Client: The target is a putative oligoketide cyclase/lipid transport protein from Halieaceae, and the binder is an antibody Fv. Residues are numbered sequentially along each chain.
Target sequence: MIEINRSALLPYSARQLFDLVSEISAYPDYIPGCTGAKLLGQWERGVEAELTVSALGVKQSFATRNTVIDGQEIRMELLNGPLQHLVGRWLFKPLSDSACKIELNLIFETTGSLKKIAAKQLVERTSTTVVDALIQQAHKLFGRAS
Starting antibody, HC then LC: VH: QVQLTESGPGLVAPSQSLSITCTVSGFSLTSYDIHWVRQPPGKGLEWLVVIWPNDEKSYNSALKSRLSISKDNSKSQVFLKMNSLQTDDTAMYYCARRYYFDYWGQGTTLTVSS VL: DIELTQSPATLSVTPGDSVSLSCRASQSVSFLLHWYQQKSHESPRLLIKYASESMSGIPSRFSGSGSGTDFTLSINSVETEDFGMYFCQQSYSKPFTFGGGTKLEIK

This is the structural model for those sequences.
Amino acid sequence: MIEINRSALLPYSARQLFDLVSEISAYPDYIPGCTGAKLLGQWERGVEAELTVSALGVKQSFATRNTVIDGQEIRMELLNGPLQHLVGRWLFKPLSDSACKIELNLIFETTGSLKKIAAKQLVERTSTTVVDALIQQAHKLFGRAS
Amino acid sequence: QVQLTESGPGLVAPSQSLSITCTVSGFSLTSYDIHWVRQPPGKGLEWLVVIWPNDEKSYNSALKSRLSISKDNSKSQVFLKMNSLQTDDTAMYYCARRYYFDYWGQGTTLTVSS
Amino acid sequence: DIELTQSPATLSVTPGDSVSLSCRASQSVSFLLHWYQQKSHESPRLLIKYASESMSGIPSRFSGSGSGTDFTLSINSVETEDFGMYFCQQSYSKPFTFGGGTKLEIK
């Protein structure tokens, strides 16, 4: 298992950050390497979505089922993709009415096949930069220009 | 409606092979992994093997030399074979969906006895 | 292999009592721990996945907590239908393993 854990402290509310992360259709506009986002449908406790990522000339699509605890957590489970496991969660921990700690936990497994090695590299690269992209986007949407 | 159903021989002699089938409905084997789990009488649960949507397989290493798994996506069937059966292979055998086992079959009892 | 140790082995209670069942992993499993109920002569039933996510149709008196190595299944106000075996299971590392179980029985 490969485990990626990232966090950030932001001067924005949990609601603002939750709503930002929940808008998956906007991801190609600001997340490096994300070239597509498609809502596949809704289910009882969230949505199913497909993201397309591209890095180092490799393009892969990941379909996930997202389970939502409104304003608090988004849990993501791989439905289709090049990996045997991919599970993740976003946590939105309020520090105050106007400050929040966001956390991303991703846990996944790859095999030794060449195609899966390339997909592993894509997931690792995308996941290590996604928090930074969200921070920059949050500043653009919710921050004050000087 | 999601369902899984196991079918197997019931009683088998030592040193023979087990063949059991899991028939699924309500979902596609091209989208979901299927696992085999067994429960010996009076004991806990033991994970045996998985077949992934892309036909890759992962085995409990303690049993790998005796297990094989395959599937037929068009028939919605998963096949488990276990060779060289011994009396301590006597157990309830379940198939289950996903690695957190959200749906289980009702199980099929295997008794290994002379 | 990751060993899951459940305690107590048996828990005798009266309906209406609130109880906690423990599962301890021999190494971190992050949040990839799942809880099952198994009644006599039945297949296991998934109650909680990913440490704390209750499955659809599971009574709200069941809840899960924990991360890493220490996990708890809580049952508030036990009902007569809750008696049976409870297992934890990890999906962090192969082979996937189960705890030895906690038997919940009437006092």

Consultant: All structures and effects discussed here are computed, not measured, and real binding may differ.

Client: Round 1 pairs two light-chain mutations, LC Y50K in CDR-L2 and LC Y92W in CDR-L3. What do the old residues touch, and what happens?

Consultant: LC Y50 rests against the target's R75 and V87 and hydrogen-bonds to its E77. LC Y92 hydrogen-bonds to the target's E3 and lies against I107. With both changed, predicted affinity falls sharply, so the starting design remains the incumbent. Neither new side chain is placed with confidence. One plausible factor is that K50 brings positive charge near the target's R75, but the pair can't be separated.

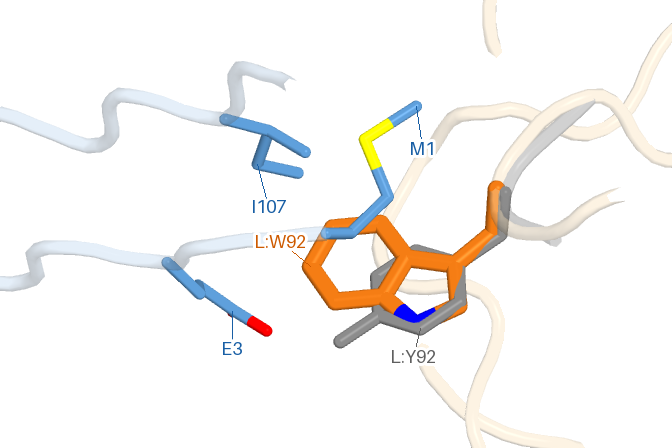
Close-up of LC Y92W laid onto the earlier design's pose, with the old side chain gray, the new one orange, and the target's M1, E3 and I107 blue. In every panel, a dashed line is a polar contact in that particular model; some don't hold up in repeat predictions, and the text doesn't count them.

Client: Round 2 is a single mutation in CDR-H2, HC W52Y. What does the tryptophan do beforehand?

Consultant: It sits against the target's Q84. On changing it, predicted affinity rises, and the tyrosine is carried forward in a new incumbent. Y52 now hydrogen-bonds to the target's E109, while HC Y99 gains contact with M1. There are losses too: LC E53 gives up its salt bridge with R45, and LC Y92 its contact with I107. A likely reason for the gain is that tyrosine keeps an aromatic ring while adding a hydroxyl that suits an acidic neighbor.

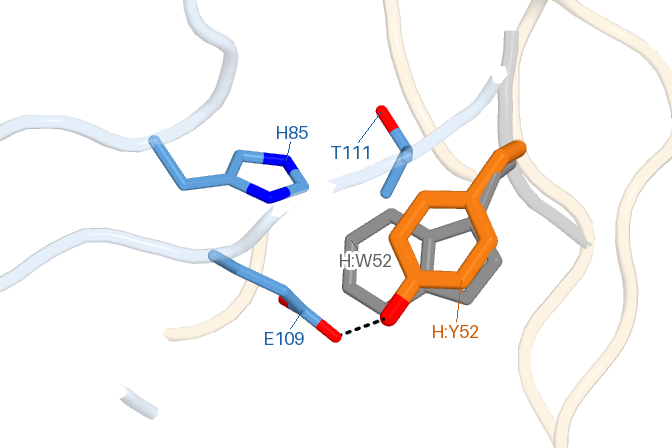
Close-up of HC W52Y, with the target's H85, E109 and T111.

Client: Round 3 turns to CDR-L1 with LC S30T. Is the serine doing much?

Consultant: Very little; it only grazes the target's E3 and I107. With threonine there, predicted affinity falls, and the incumbent stands. T30 does settle against I107, but its neighbor LC F31 loses contact with the target's G88. Perhaps the extra methyl group costs more in F31's fit than it earns itself.

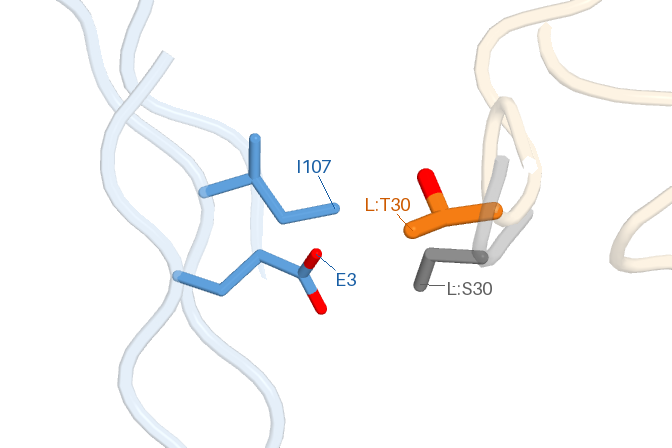
Close-up of LC S30T, with the target's E3 and I107.

Client: In Round 4 the mutation is HC R98K, in CDR-H3. What is the arginine's role?

Consultant: It forms a salt bridge with the target's E77. Predicted affinity rises with the swap, so K98 joins Y52 in the incumbent. The lysine makes the same salt bridge, and HC E56 gains a hydrogen bond to the target's Q84. Positive charge suits E77 in either form; why lysine should do better than arginine is not clear from the contacts.

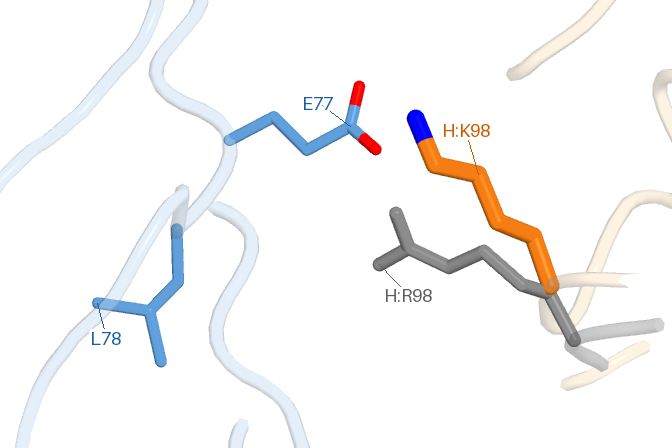
Close-up of HC R98K, with the target's E77 and L78.

Client: Round 5 combines HC Y100D in CDR-H3 with LC S93G in CDR-L3. What do those two positions contribute before the change?

Consultant: HC Y100 hydrogen-bonds to the target's E77 and rests against it, whereas LC S93 has no lasting contact with the target. Together the mutations make predicted affinity rise, and both enter the incumbent. The contacts don't explain it: D100 sits near E77, acid beside acid, which should repel, and G93 still touches nothing steadily. Nor can the gain be assigned to either mutation.

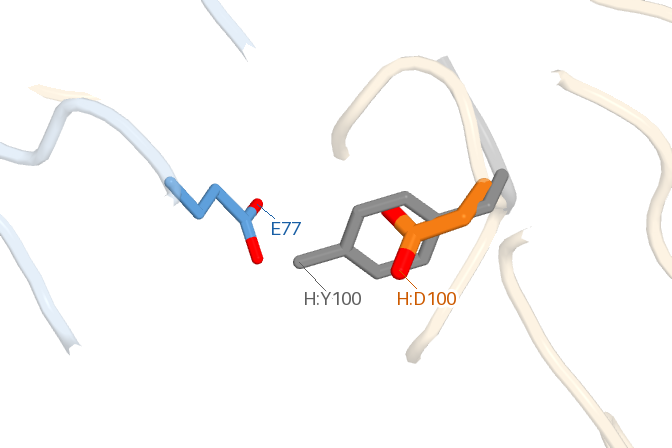
Close-up of HC Y100D, with the target's E77.

Client: Round 6 revisits CDR-L2 with LC Y50F, which removes just the hydroxyl. What does Y50 touch in this incumbent?

Consultant: Its backbone hydrogen-bonds to the target's R75, and its ring lies against V87. Even so small a mutation makes predicted affinity fall sharply, and Y50 stays. F50 keeps the backbone bond and touches R75, E77 and V87, and HC Y52 newly meets H85. HC Y99, though, swaps its contacts with M1 and E109 for a hydrogen bond to E77. The list of contacts doesn't account for so large a drop; the missing hydroxyl is the only chemical difference, so it presumably matters.

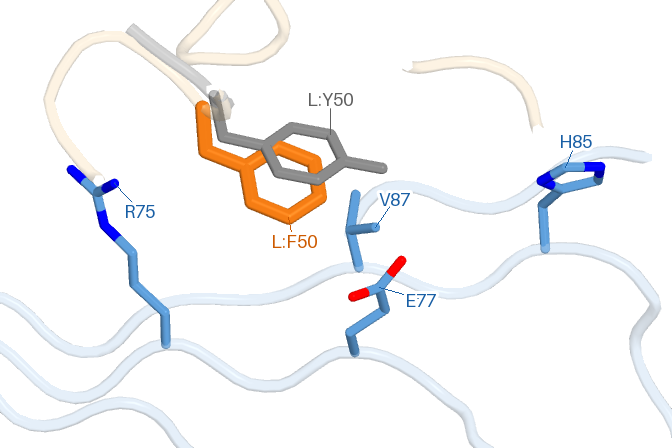
Close-up of LC Y50F, with the target's R75, E77, H85 and V87.

Client: Round 7 joins LC S52Y in CDR-L2 to LC Y92T in CDR-L3. What is at stake?

Consultant: S52 hydrogen-bonds to the target's R75, and Y92 still holds E3 and I107. Predicted affinity falls for the pair, leaving the incumbent in place. Y52 reaches both E73 and R75, but T92 merely grazes M1, and LC L32 loses V87. A smaller, non-aromatic side chain at 92 may give up too much, although S52Y could share the blame.

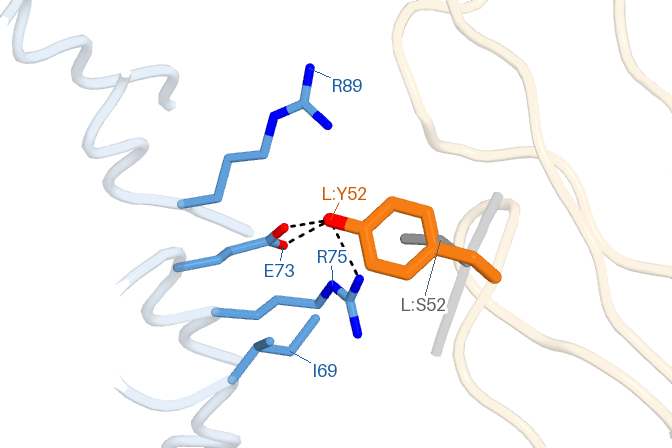
Close-up of LC S52Y, with the target's I69, E73, R75 and R89.

Client: Round 8 tests LC Y50D together with LC Y92M. The old contacts are the ones you have just described?

Consultant: Yes: R75 and V87 for Y50, E3 and I107 for Y92. Again predicted affinity falls, and neither mutation is kept. D50 retains the backbone bond to R75 but no longer covers V87. M92 touches M1 and I107 and bonds to M1 backbone to backbone, without the link to E3. A small charged group is probably a poor cover for nonpolar V87, though the two effects can't be told apart.

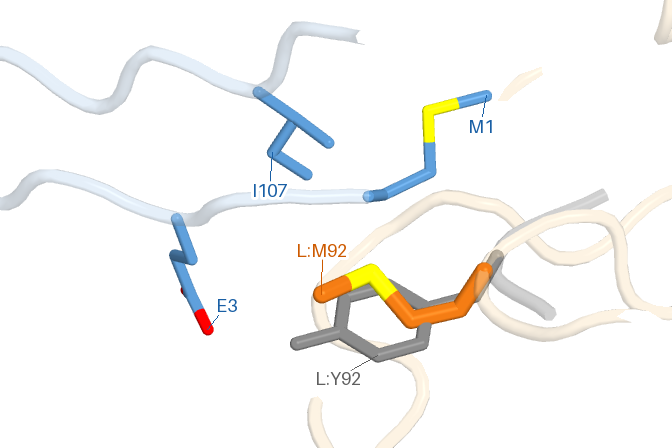
Close-up of LC Y92M, with the target's M1, E3 and I107.

Client: Round 9 is LC S91L, also in CDR-L3. Does S91 meet the target?

Consultant: Only just, at M1. Predicted affinity falls here, and the serine remains. L91 finds no better contact of its own. Elsewhere HC Y52 gains a hydrogen bond to E109, but HC K98 loses its salt bridge with E77, which may be where the cost lies.

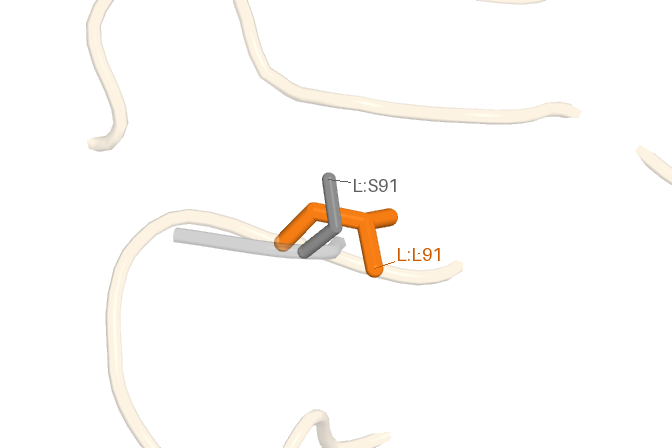
Close-up of LC S91L, with no target residue close enough to be drawn.

Client: Round 10 changes two heavy-chain residues, HC E56D in CDR-H2 and HC F101L in CDR-H3. What do they do in the incumbent?

Consultant: E56 hydrogen-bonds to the target's Q84 and sits against T111; F101 has no steady contact with the target. Predicted affinity is essentially unchanged, so the incumbent keeps its place. D56 only grazes Q84 and T111, perhaps because its side chain is shorter, and L101 touches nothing steadily. The weaker contact at 56 carries no visible net cost in this pair.

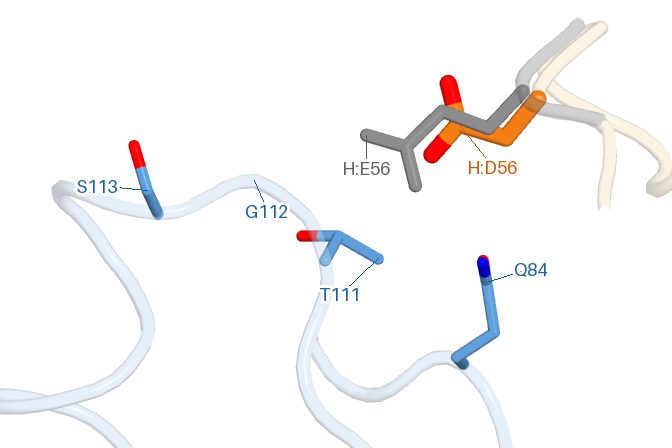
Close-up of HC E56D, with the target's Q84, T111, G112 and S113.

Client: Round 11 takes LC Y92 by itself, as Y92H. What happens to its grip on E3 and I107?

Consultant: Predicted affinity holds about level, and the tyrosine stays in the incumbent. H92 keeps the hydrogen bond to E3 and loses the contact with I107. That hints that the polar link to E3 counts for more than the packing, since histidine is a polar aromatic residue too.

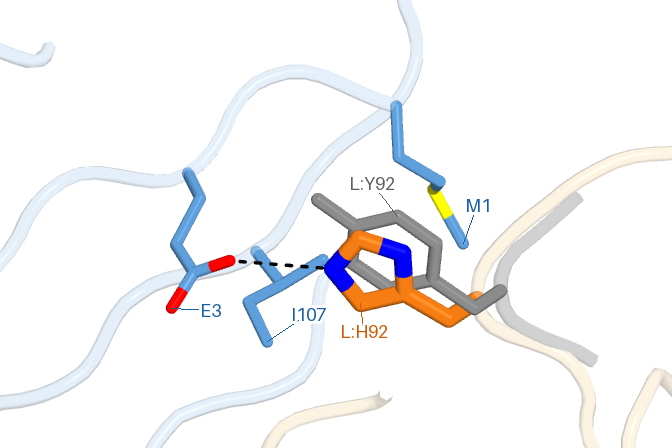
Close-up of LC Y92H, with the target's M1, E3 and I107.

Client: Round 12 pairs HC K98N with LC Y92M. So K98's salt bridge with E77 and Y92's contacts with E3 and I107 are both in play?

Consultant: They are, and predicted affinity falls; the incumbent is untouched. N98 only brushes H85, having no charge to offer E77. M92 rests against M1, E3 and I107 but makes no hydrogen bond. New contacts also appear, including HC D33 to H85 and HC Y52 to E109. Losing the salt bridge is a reasonable suspect, but M92 may contribute.

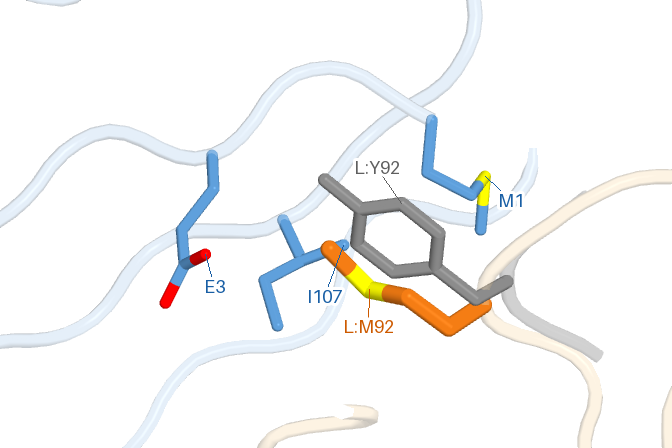
Close-up of LC Y92M, with the target's M1, E3 and I107.

Client: Round 13 brings back LC S52Y, this time with LC S30G. S30 grazes E3 and I107, and S52 bonds to R75. What changes?

Consultant: Predicted affinity falls, so both serines stay. G30 makes the same faint contacts as before. Y52 hydrogen-bonds to E73 and R89 and lies against E73, while LC S67 loses its own bond to R89. The bulky tyrosine may disturb its surroundings more than its new contacts repay, though it is never tested alone.

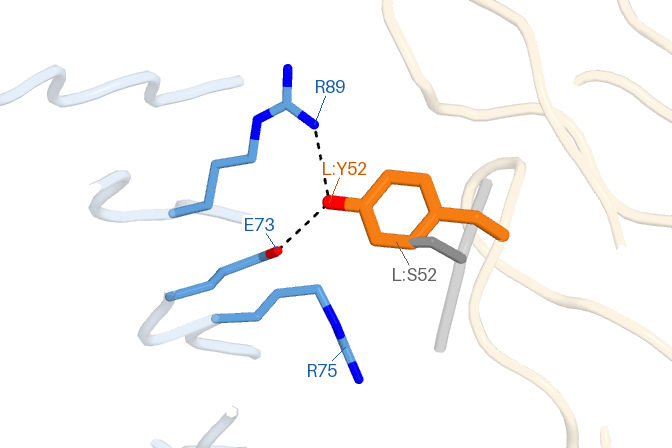
Close-up of LC S52Y, with the target's E73, R75 and R89.

Client: Round 14 reverses a charge with HC D100K. D100 sits beside the target's E77, acid to acid. What does lysine do?

Consultant: Predicted affinity falls sharply, and D100 stays. Yet K100 does form a salt bridge with E77, so the local contact looks better while the whole looks worse. One possible reason is that K98 and LC K49 already bring positive charge to E77, and a third lysine crowds like charges together.

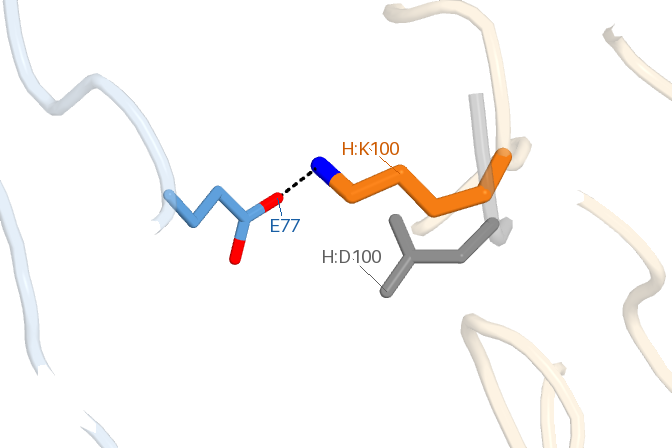
Close-up of HC D100K, with the target's E77.

Client: Which design finishes as the best?

Consultant: The Round 5 incumbent, carrying HC W52Y, HC R98K, HC Y100D and LC S93G. Its predicted affinity is far higher than the starting design's.
Final antibody, HC then LC: VH: QVQLTESGPGLVAPSQSLSITCTVSGFSLTSYDIHWVRQPPGKGLEWLVVIYPNDEKSYNSALKSRLSISKDNSKSQVFLKMNSLQTDDTAMYYCARKYDFDYWGQGTTLTVSS VL: DIELTQSPATLSVTPGDSVSLSCRASQSVSFLLHWYQQKSHESPRLLIKYASESMSGIPSRFSGSGSGTDFTLSINSVETEDFGMYFCQQSYGKPFTFGGGTKLEIK

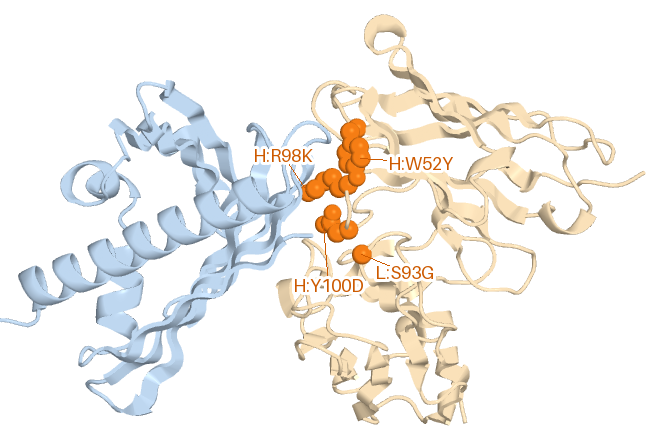
The whole final complex, with the target pale blue, the binder pale orange, and the side chains that differ from the start as orange spheres.

Client: What, then, does this target want from a binder?

Consultant: The predictions favor matching a surface that mixes charged residues with nonpolar patches. At E77, they favor a lysine at HC 98, with LC K49 also in salt-bridge contact. Adding yet another lysine at HC 100 is disfavored; aspartate is preferred there, though its gain arrives alongside LC S93G.

LC 50 should stay tyrosine: phenylalanine alone is costly, and lysine and aspartate do badly in pairs. LC 92 favors a polar aromatic residue that can bond to E3, either tyrosine or histidine; tryptophan, threonine and methionine appear only in losing pairs. HC 52 favors tyrosine over tryptophan, though its bond to E109 comes and goes between models.

LC F31 and L32 cover the nonpolar V87 and I107, and LC K94 pairs with E109; none of these three is tested, so keeping them is the cautious choice. Small serines are favored at LC 30, 52 and 91, with the doubt that S52Y is only seen in pairs. HC E56 looks more tolerant, at least of aspartate. Above all, a new contact is no guarantee of a gain: several mutations here add one and still lose predicted affinity.